# Tuning a helical minibinder against the helicase MJ1401

The surface this binder covers is mostly helical, with a row of hydrophobic side chains bordered by lysines, an arginine and a few polar loop and strand residues. It belongs to the ATP-binding domain of MJ1401, a probable ATP-dependent helicase from Methanocaldococcus jannaschii. The binder has 85 residues and three helices.

Target: KAGLLNGDDLLIISATSSGKTLIGELAGIKNLIKTGKKFLFLVPLVALANQKYLEFKERYEKLGFKVSLRVGLGRIGKKVDVETSLDADIIVGTYEGIDYLIRTKRLKDIGTVVIDEIHSLNLEERGARLDGLIGRLRFLFKEAQKIYLSATIGNPKELAKQLNAKLVLYN

Starting binder: DSSSAKELRAALRGRGMSSSGKRELLLKVFIALLKQFIKDFIKEVKEMMKDEDTSIAEIIKFIITSAQQLKDFNEEFEEFEEELQ

Here is the predicted structure of the unmutated complex.
């Protein structure tokens, strides 16, 4: 029904947060189990990334998955060990942190990208950077399933068309 | 690090994990996600009931939306489980 099994890109819209994350996590784990390719979970804010990282670590590392966190740009000598982070099955990160890894060609074997809070496209400065990130993901990782999660917005069908994604609308 | 986690990642990439093993892992993930969803659902309903500006109609709508999300989640899980057989 929703296309998770057949790999369609999805735009999932709900006023409530719990259901859309649930579907995104299942999709990412399904693809990881099926292909072994990495599951990326992207959020706009460092605080959200930390929160999701701890949740995913608690949930998935006891099942044998390696979970890592990528926040910030690491641009002034404060880089986390990038090689260790890239060896993970599941990478939780901020838009900017992950985009840096993409632009520097440090990410390979991506099976699923969940991009949470996609309604951030409406923010003037962040929206432009997010739009660039999405374009790079679509061009460089064509085979990865992209799953965009958003709060309620006024133009869901147009956004789905823009993202070339199947719309899954809750209310 | 752990070398066992690295071995498991290799197994996940199809090297040594059987269809039965993949289904078992998927089931564990499904249960963990379901438990979290139910926990979050109960918490949200409690908060809505305490909020004097939240109408009964809004609470019912939340319940209906949550039930639809659970239905979709279960259907995707069943389809994935069948694919692994």
């Amino acid at each position: 029904k929703a296309g998770l099994l057949n790999g369609d890109d999805l735009l999932i819209i709900s006023a409530t947060s719990s259901g859309k994350t649930l579907i995104g996590e299942l999709a990412g784990i399904k693809n990881l189990i099926k292909t072994g390719k990495k599951f990326l979970f992207l959020v706009p804010l460092v605080a959200l990334a930390n929160q999701k990282y701890l949740e995913f670590k608690e949930r998935y590392e006891k099942l044998g998955f390696k979970v890592s966190l990528r926040v910030g740009l690491g641009r002034i000598g404060k880089k986390v060990d990038v090689e260790t982070s890239l060896d993970a099955d599941i990478i939780v990160g901020t838009y900017e942190g992950i985009d840096y890894l993409i632009r520097t060609k440090r990410l390979k074997d991506i099976g699923t990208v969940v991009i949470d809070e996609i309604h951030s496209l409406n923010l003037e400065e962040r929206g432009a950077r997010l739009d660039g990130l999405i374009g790079r993901l679509r061009f460089l990782f064509k085979e990865a399933q992209k799953i965009y999660l958003s709060a309620t917005i006024g133009n869901p069908k147009e956004l789905a068309k823009q993202l070339n994604a199947k719309l899954v609308l809750y209310n | 690090d752990s070398s066992s986690a690295k071995e498991l990642r290799a197994a996940l990439r199809g090297r040594g994990m059987s269809s039965s093993g993949k289904r078992e892992l998927l089931l564990k993930v499904f249960i963990a996600l379901l438990k979290q969803f139910i926990k979050d659902f109960i918490k949200e309903v409690k908060e809505m009931m305490k909020d004097e500006d939240t109408s009964i109609a809004e609470i019912i709508k939340f319940i209906i939306t949550s039930a639809q999300q659970l239905k979709d989640f279960n259907e995707e899980f069943e389809e994935f489980e069948e694919e692994l057989q």

The structures and binding effects here, however plausible, are computed and have not been measured. Each mutant is built on, and compared with, the best design so far, called the reference.

## 1. Position 79

With E to R at position 79, in helix 3, the binder is predicted to bind more tightly. Both side chains rest against target L5. Elsewhere, binder L26 and E83 gain contact with target K30 and binder L84 reaches target I33, while binder D72 loses target K1. Shedding a negative charge may help the helix settle. This mutant becomes the reference.

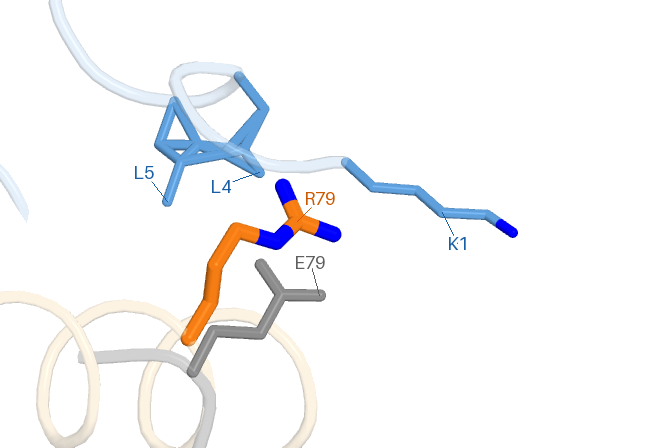
E to R at position 79 near target K1, L4 and L5, with the old side chain gray, the new one orange and target residues blue. In every panel, a dashed line is a polar contact in that particular model; the text counts only contacts that most of the models share.

## 2. Positions 5 and 37

Combining A to T at position 5 with F to I at position 37 gives weaker predicted binding. Position 5, in helix 1, only grazes the target either way. In helix 2, F37 covers target S18, G19 and L22, whereas the shorter isoleucine reaches only L22. That lost coverage is a likely cause, though the mutations are not tested separately.

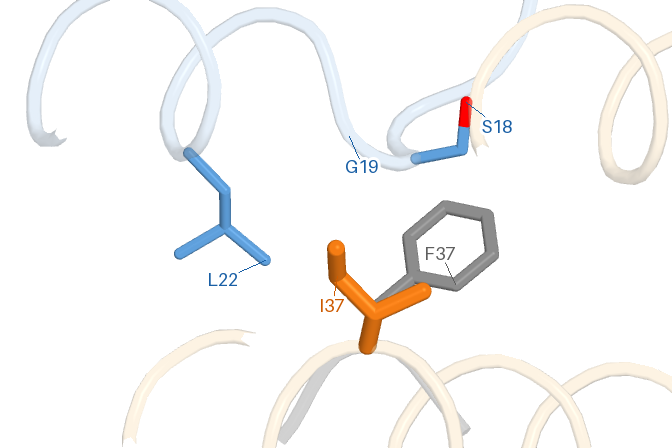
F to I at position 37, with target S18, G19 and L22.

## 3. Positions 73 and 80

The mutant carrying F to L at position 73 and F to Y at position 80 is predicted to bind more tightly. Both sit in helix 3. Leucine keeps target L26 and trades target L22 for I23, while tyrosine preserves the ring's contacts with target L26, A27 and K30. Binder Q36 also picks up target L22 and a hydrogen bond to R59. Either mutation could be responsible, and both enter the reference.

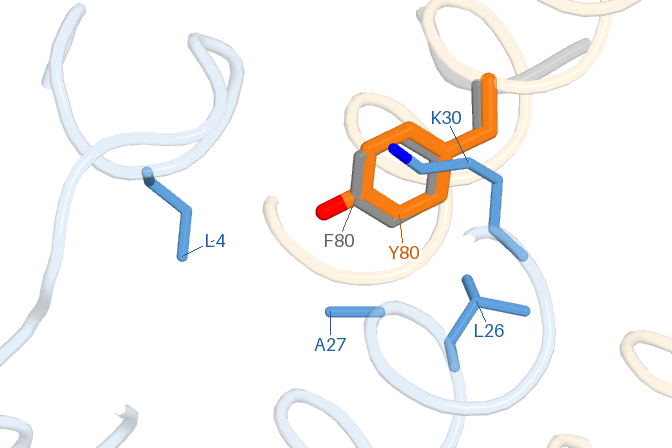
F to Y at position 80 beside target L4, L26, A27 and K30.

## 4. Positions 8 and 77

Next come L to G at position 8 and F to L at position 77, and the binder is predicted to bind much more weakly. Helix 1 loses its contact from L8 to target G64, and helix 3 loses a faint one from F77 to target L26. Binder Y80 also slips off target L26 and A27. Glycine tends to destabilize helices, and shrinking two hydrophobic residues may loosen the bundle.

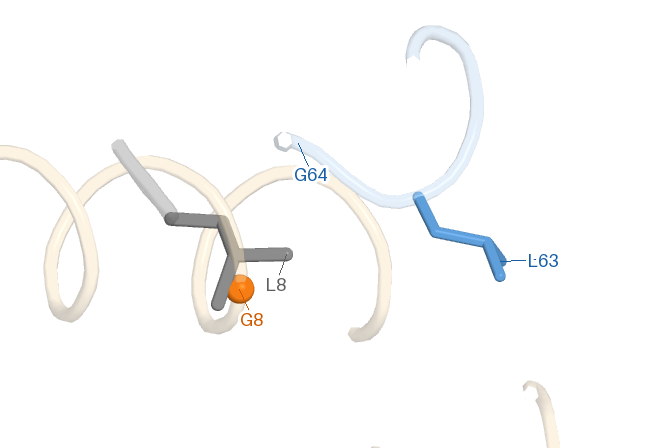
L to G at position 8, with target L63 and G64.

## 5. Positions 13 and 75

After R to V at position 13 and E to K at position 75, predicted binding is about the same. Helix 1 gives up a salt bridge to target D89, and helix 3 a glancing contact with target L5. Both appear dispensable, as exposed contacts often are. The reference stays.

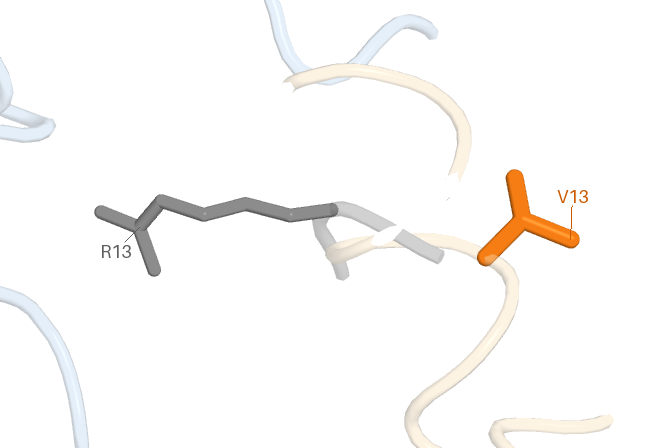
R to V at position 13, with the old binder laid onto the new pose and no target residue close enough to draw.

## 6. Position 80

Changing Y to V at position 80 yields a binder predicted to bind far more weakly. Valine touches target L5 and K30 but no longer reaches L26 or A27, and binder E83 loses its salt bridge to target K30. Since phenylalanine and tyrosine both span this patch, a broad ring seems to be what it needs.

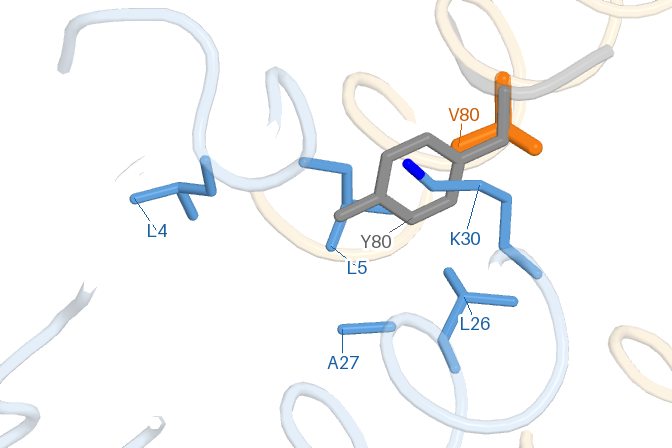
Y to V at position 80 among target L4, L5, L26, A27 and K30.

## 7. Positions 12 and 36

Pairing L to R at position 12 with Q to E at position 36 leaves predicted binding essentially unchanged. In helix 1, arginine keeps the contact with target F65, adding a hydrogen bond to the G64 backbone and a salt bridge to D89. In helix 2, glutamate turns a hydrogen bond with target R59 into a salt bridge. The cost of pulling charges out of water may cancel these gains. Neither mutation is kept.

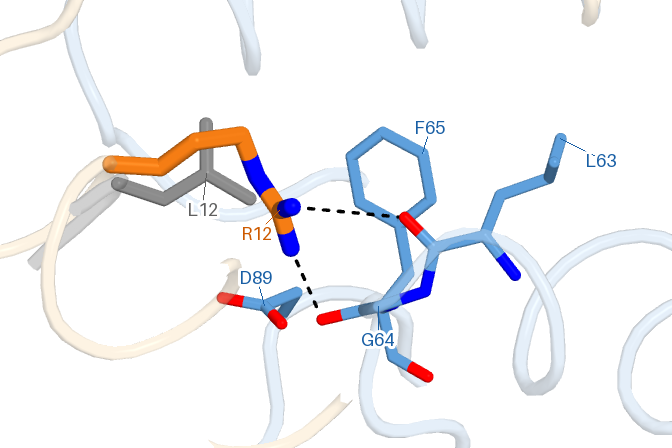
L to R at position 12, with target L63, G64, F65 and D89.

## 8. Position 61

A charge reversal in helix 3, K to E at position 61, makes little difference to predicted binding. Lysine forms a hydrogen bond to the backbone of target N171, which glutamate merely brushes. This bond at the end of the target chain seems to add little, and the reference stands.

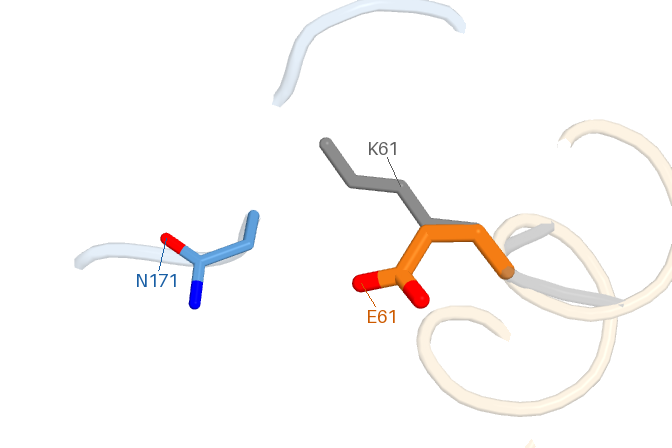
K to E at position 61 next to target N171.

## 9. Position 26

With L to Q at position 26, in helix 2, the binder is predicted to bind much more weakly. The leucine lies against target K30 and I33, and a polar amide would be a poor match for their hydrocarbon surfaces. The mutant cannot be placed reliably on the target, however, so its contacts are unknown.

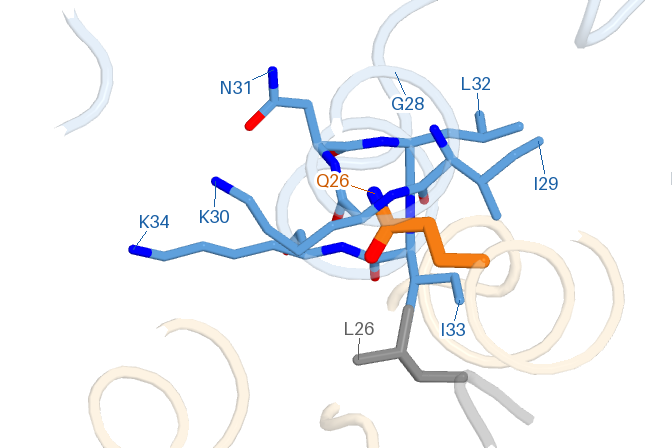
L to Q at position 26, with the mutant laid onto the earlier design's pose beside target K30, I33 and their neighbors.

## 10. Position 22

Swapping K to I at position 22, also in helix 2, makes predicted binding far weaker. Lysine's long chain leans on target I33, which the shorter, branched isoleucine hardly reaches. Binder L26 loses target K30, and binder Y80 loses target L26 and A27. Reach may matter more here than hydrophobicity.

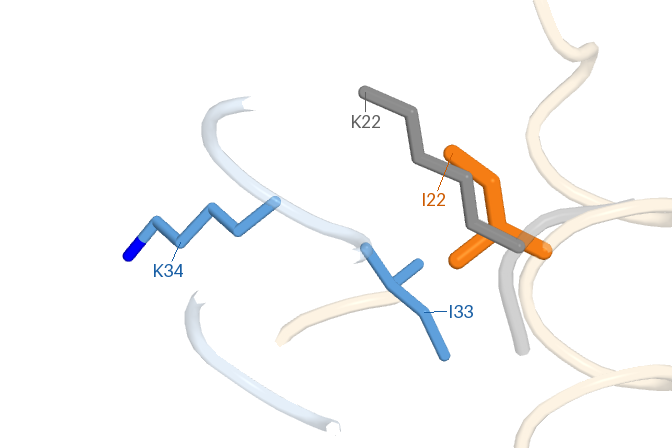
K to I at position 22 facing target I33 and K34.

## 11. Positions 22 and 83

Together, K to E at position 22 and E to A at position 83 produce a binder predicted to bind much more weakly. Glutamate at 22 still touches target I33. Alanine, near the end of helix 3, forfeits the salt bridges to target K30 and K34. Their loss is a natural explanation, but the charge reversal at 22 may contribute.

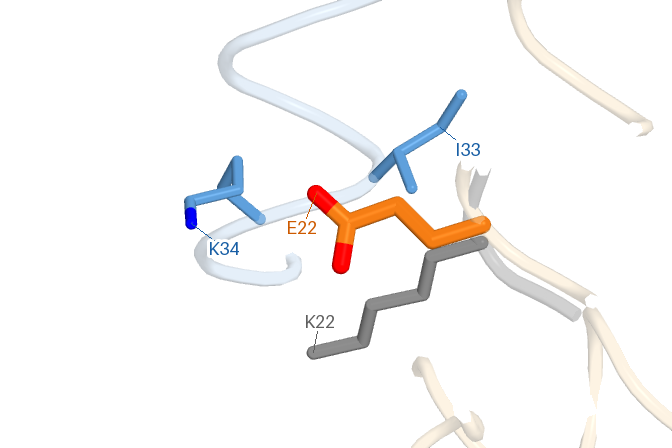
K to E at position 22, with target I33 and K34.

## 12. Positions 73 and 83

The mutant with L to G at position 73 and E to K at position 83 is predicted to bind far more weakly. Glycine gives up leucine's hydrophobic fit against target I23 and L26. Lysine makes no lasting contact and puts a positive charge where glutamate paired with target K30 and K34. Either change could account for the drop.

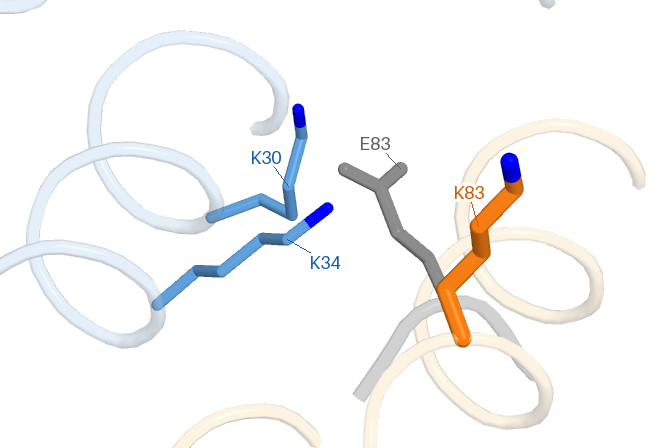
E to K at position 83 near target K30 and K34.

## 13. Position 62

Changing F to H at position 62, in helix 3, weakens predicted binding. Yet histidine sits more closely against target T16, and binder E44 gains a hydrogen bond to target S18. The contacts do not explain the result; phenylalanine may support the binder's own fold.

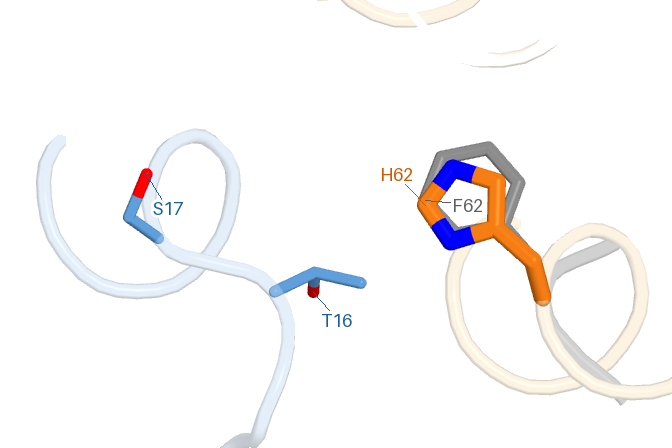
F to H at position 62 beside target T16 and S17.

## 14. Position 79

With R to F at position 79, the binder is predicted to bind about as tightly as before. Both residues lie against target L5. Arginine's earlier advantage therefore probably comes from its size or from replacing glutamate, since a neutral ring serves as well. R79 stays.

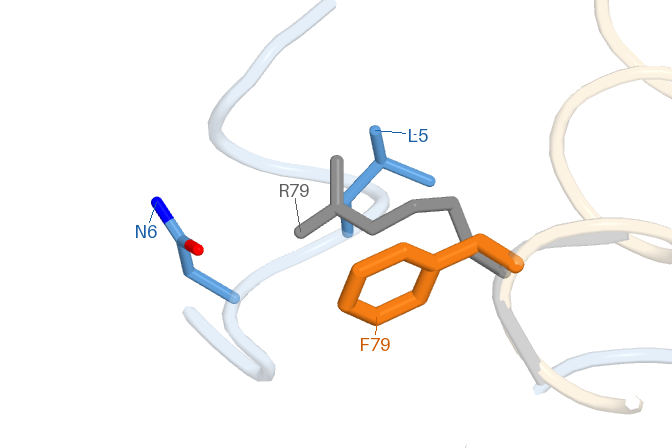
R to F at position 79, with target L5 and N6.

## 15. Position 25

Introducing L to F at position 25, in helix 2, gives a binder predicted to bind much more weakly. Leucine nestles against target I33 and F65, whereas phenylalanine only skims I33 and L63. The rigid ring may be too bulky for this spot. A new salt bridge from binder R9 to target D89 does not compensate.

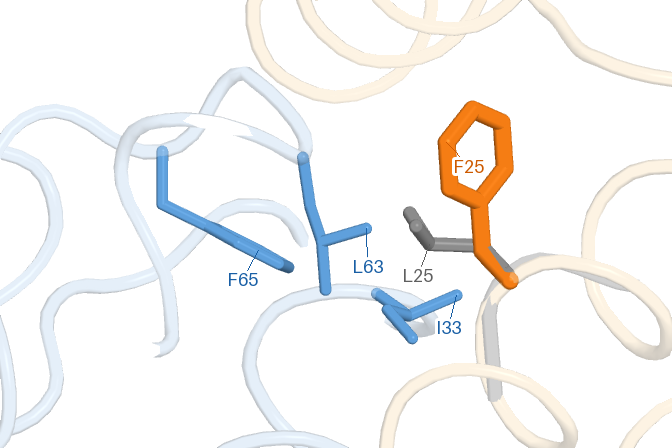
L to F at position 25 among target I33, L63 and F65.

## 16. Positions 74 and 76

With N to I at position 74 and E to N at position 76, the binder is predicted to bind more tightly. Both are in helix 3. Position 74 has no stable target contact before or after. At 76, close contacts with target I23 and L26 fade and a hydrogen bond to the A27 backbone disappears, so added contact is not the explanation. Removing a charge from a hydrophobic patch may help, or isoleucine may steady the bundle. Both mutations join the reference.

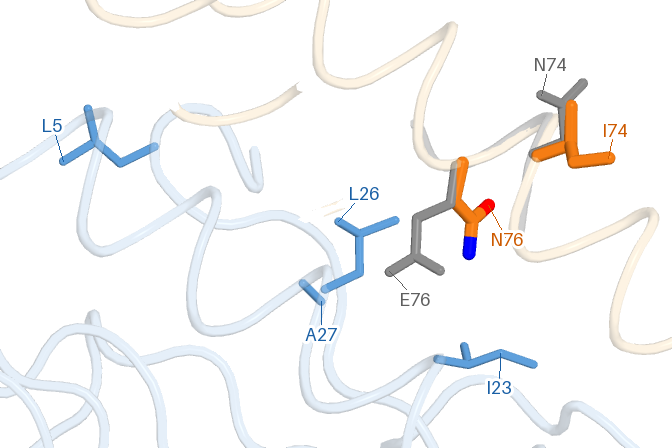
N to I at position 74 and E to N at position 76, with target L5, I23, L26 and A27.

## 17. Positions 46 and 81

Making K to G at position 46 and E to L at position 81 leaves predicted binding about level. These sites, in helices 2 and 3 respectively, make no consistent target contact in either design, which may explain the tolerance. The reference is unchanged.

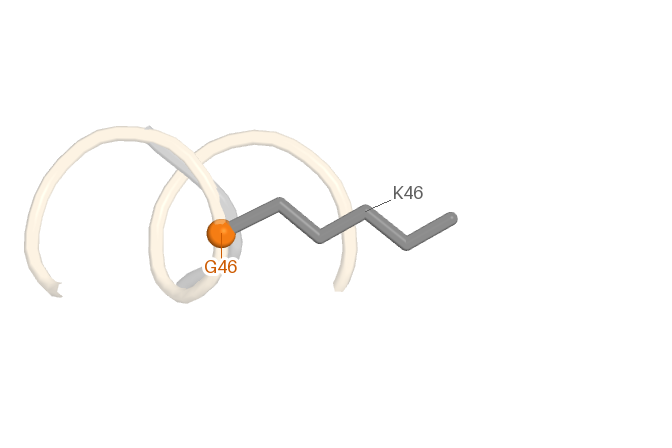
K to G at position 46, with no target residue near enough to draw.

## 18. Positions 65 and 69

For T to I at position 65 with Q to E at position 69, both in helix 3, predicted binding hardly moves. Isoleucine replaces faint contacts with a closer one to target N171. Glutamate keeps glutamine's hydrogen bond to target S14, shifts another from T16 to S17, and still touches G19 and Y170. These hydroxyl-bearing residues seem to accept either partner. Neither mutation is retained.

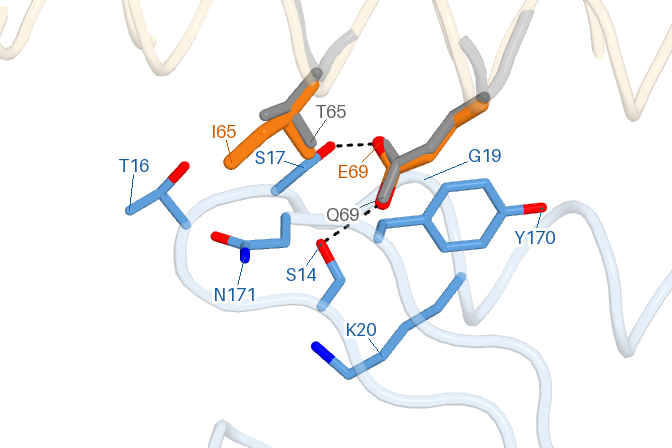
T to I at position 65 and Q to E at position 69, with target S14, T16, S17, G19, K20, Y170 and N171.

## The resulting binder

The best design is mutant 16, which carries F to L at position 73, N to I at 74, E to N at 76, E to R at 79 and F to Y at 80. It is predicted to bind far more tightly than the starting binder, with a confidently modelled interface.

Final binder: DSSSAKELRAALRGRGMSSSGKRELLLKVFIALLKQFIKDFIKEVKEMMKDEDTSIAEIIKFIITSAQQLKDLIENFERYEEELQ

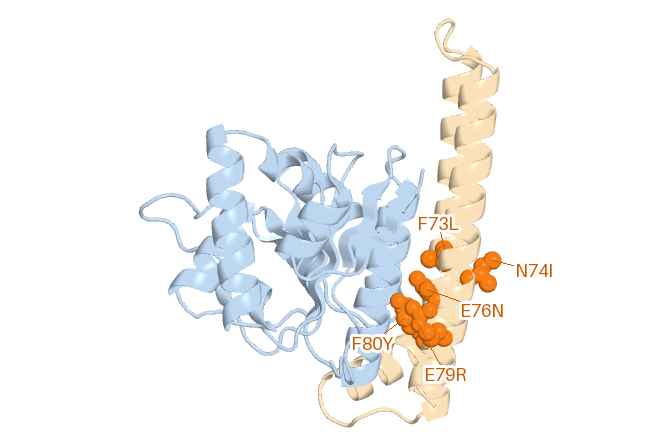
The final complex, with the target pale blue, the binder pale orange and side chains that differ from the start as orange spheres.

## What this target wants

The predictions favor a close hydrophobic fit from helices 2 and 3. Around target I33, they favor leucine at binder positions 25 and 26 and lysine at 22; a ring at 25, an amide at 26 and isoleucine at 22 each fare far worse. Across target L26, A27 and K30, they favor an aromatic ring at binder position 80 over a small branched residue.

Paired mutations suggest, less firmly, keeping binder F37 over target G19 and L22, leucine at 73 against target I23 and L26, and glutamate at 83 for target K30 and K34. Glycine at binder positions 8 and 73 is best avoided.

At the margins, the predictions prefer arginine or phenylalanine to glutamate at binder position 79, phenylalanine to histidine at 62, and the I74 and N76 pair to the original residues. Extra salt bridges to target D89 and R59 bring no evident gain in predicted binding.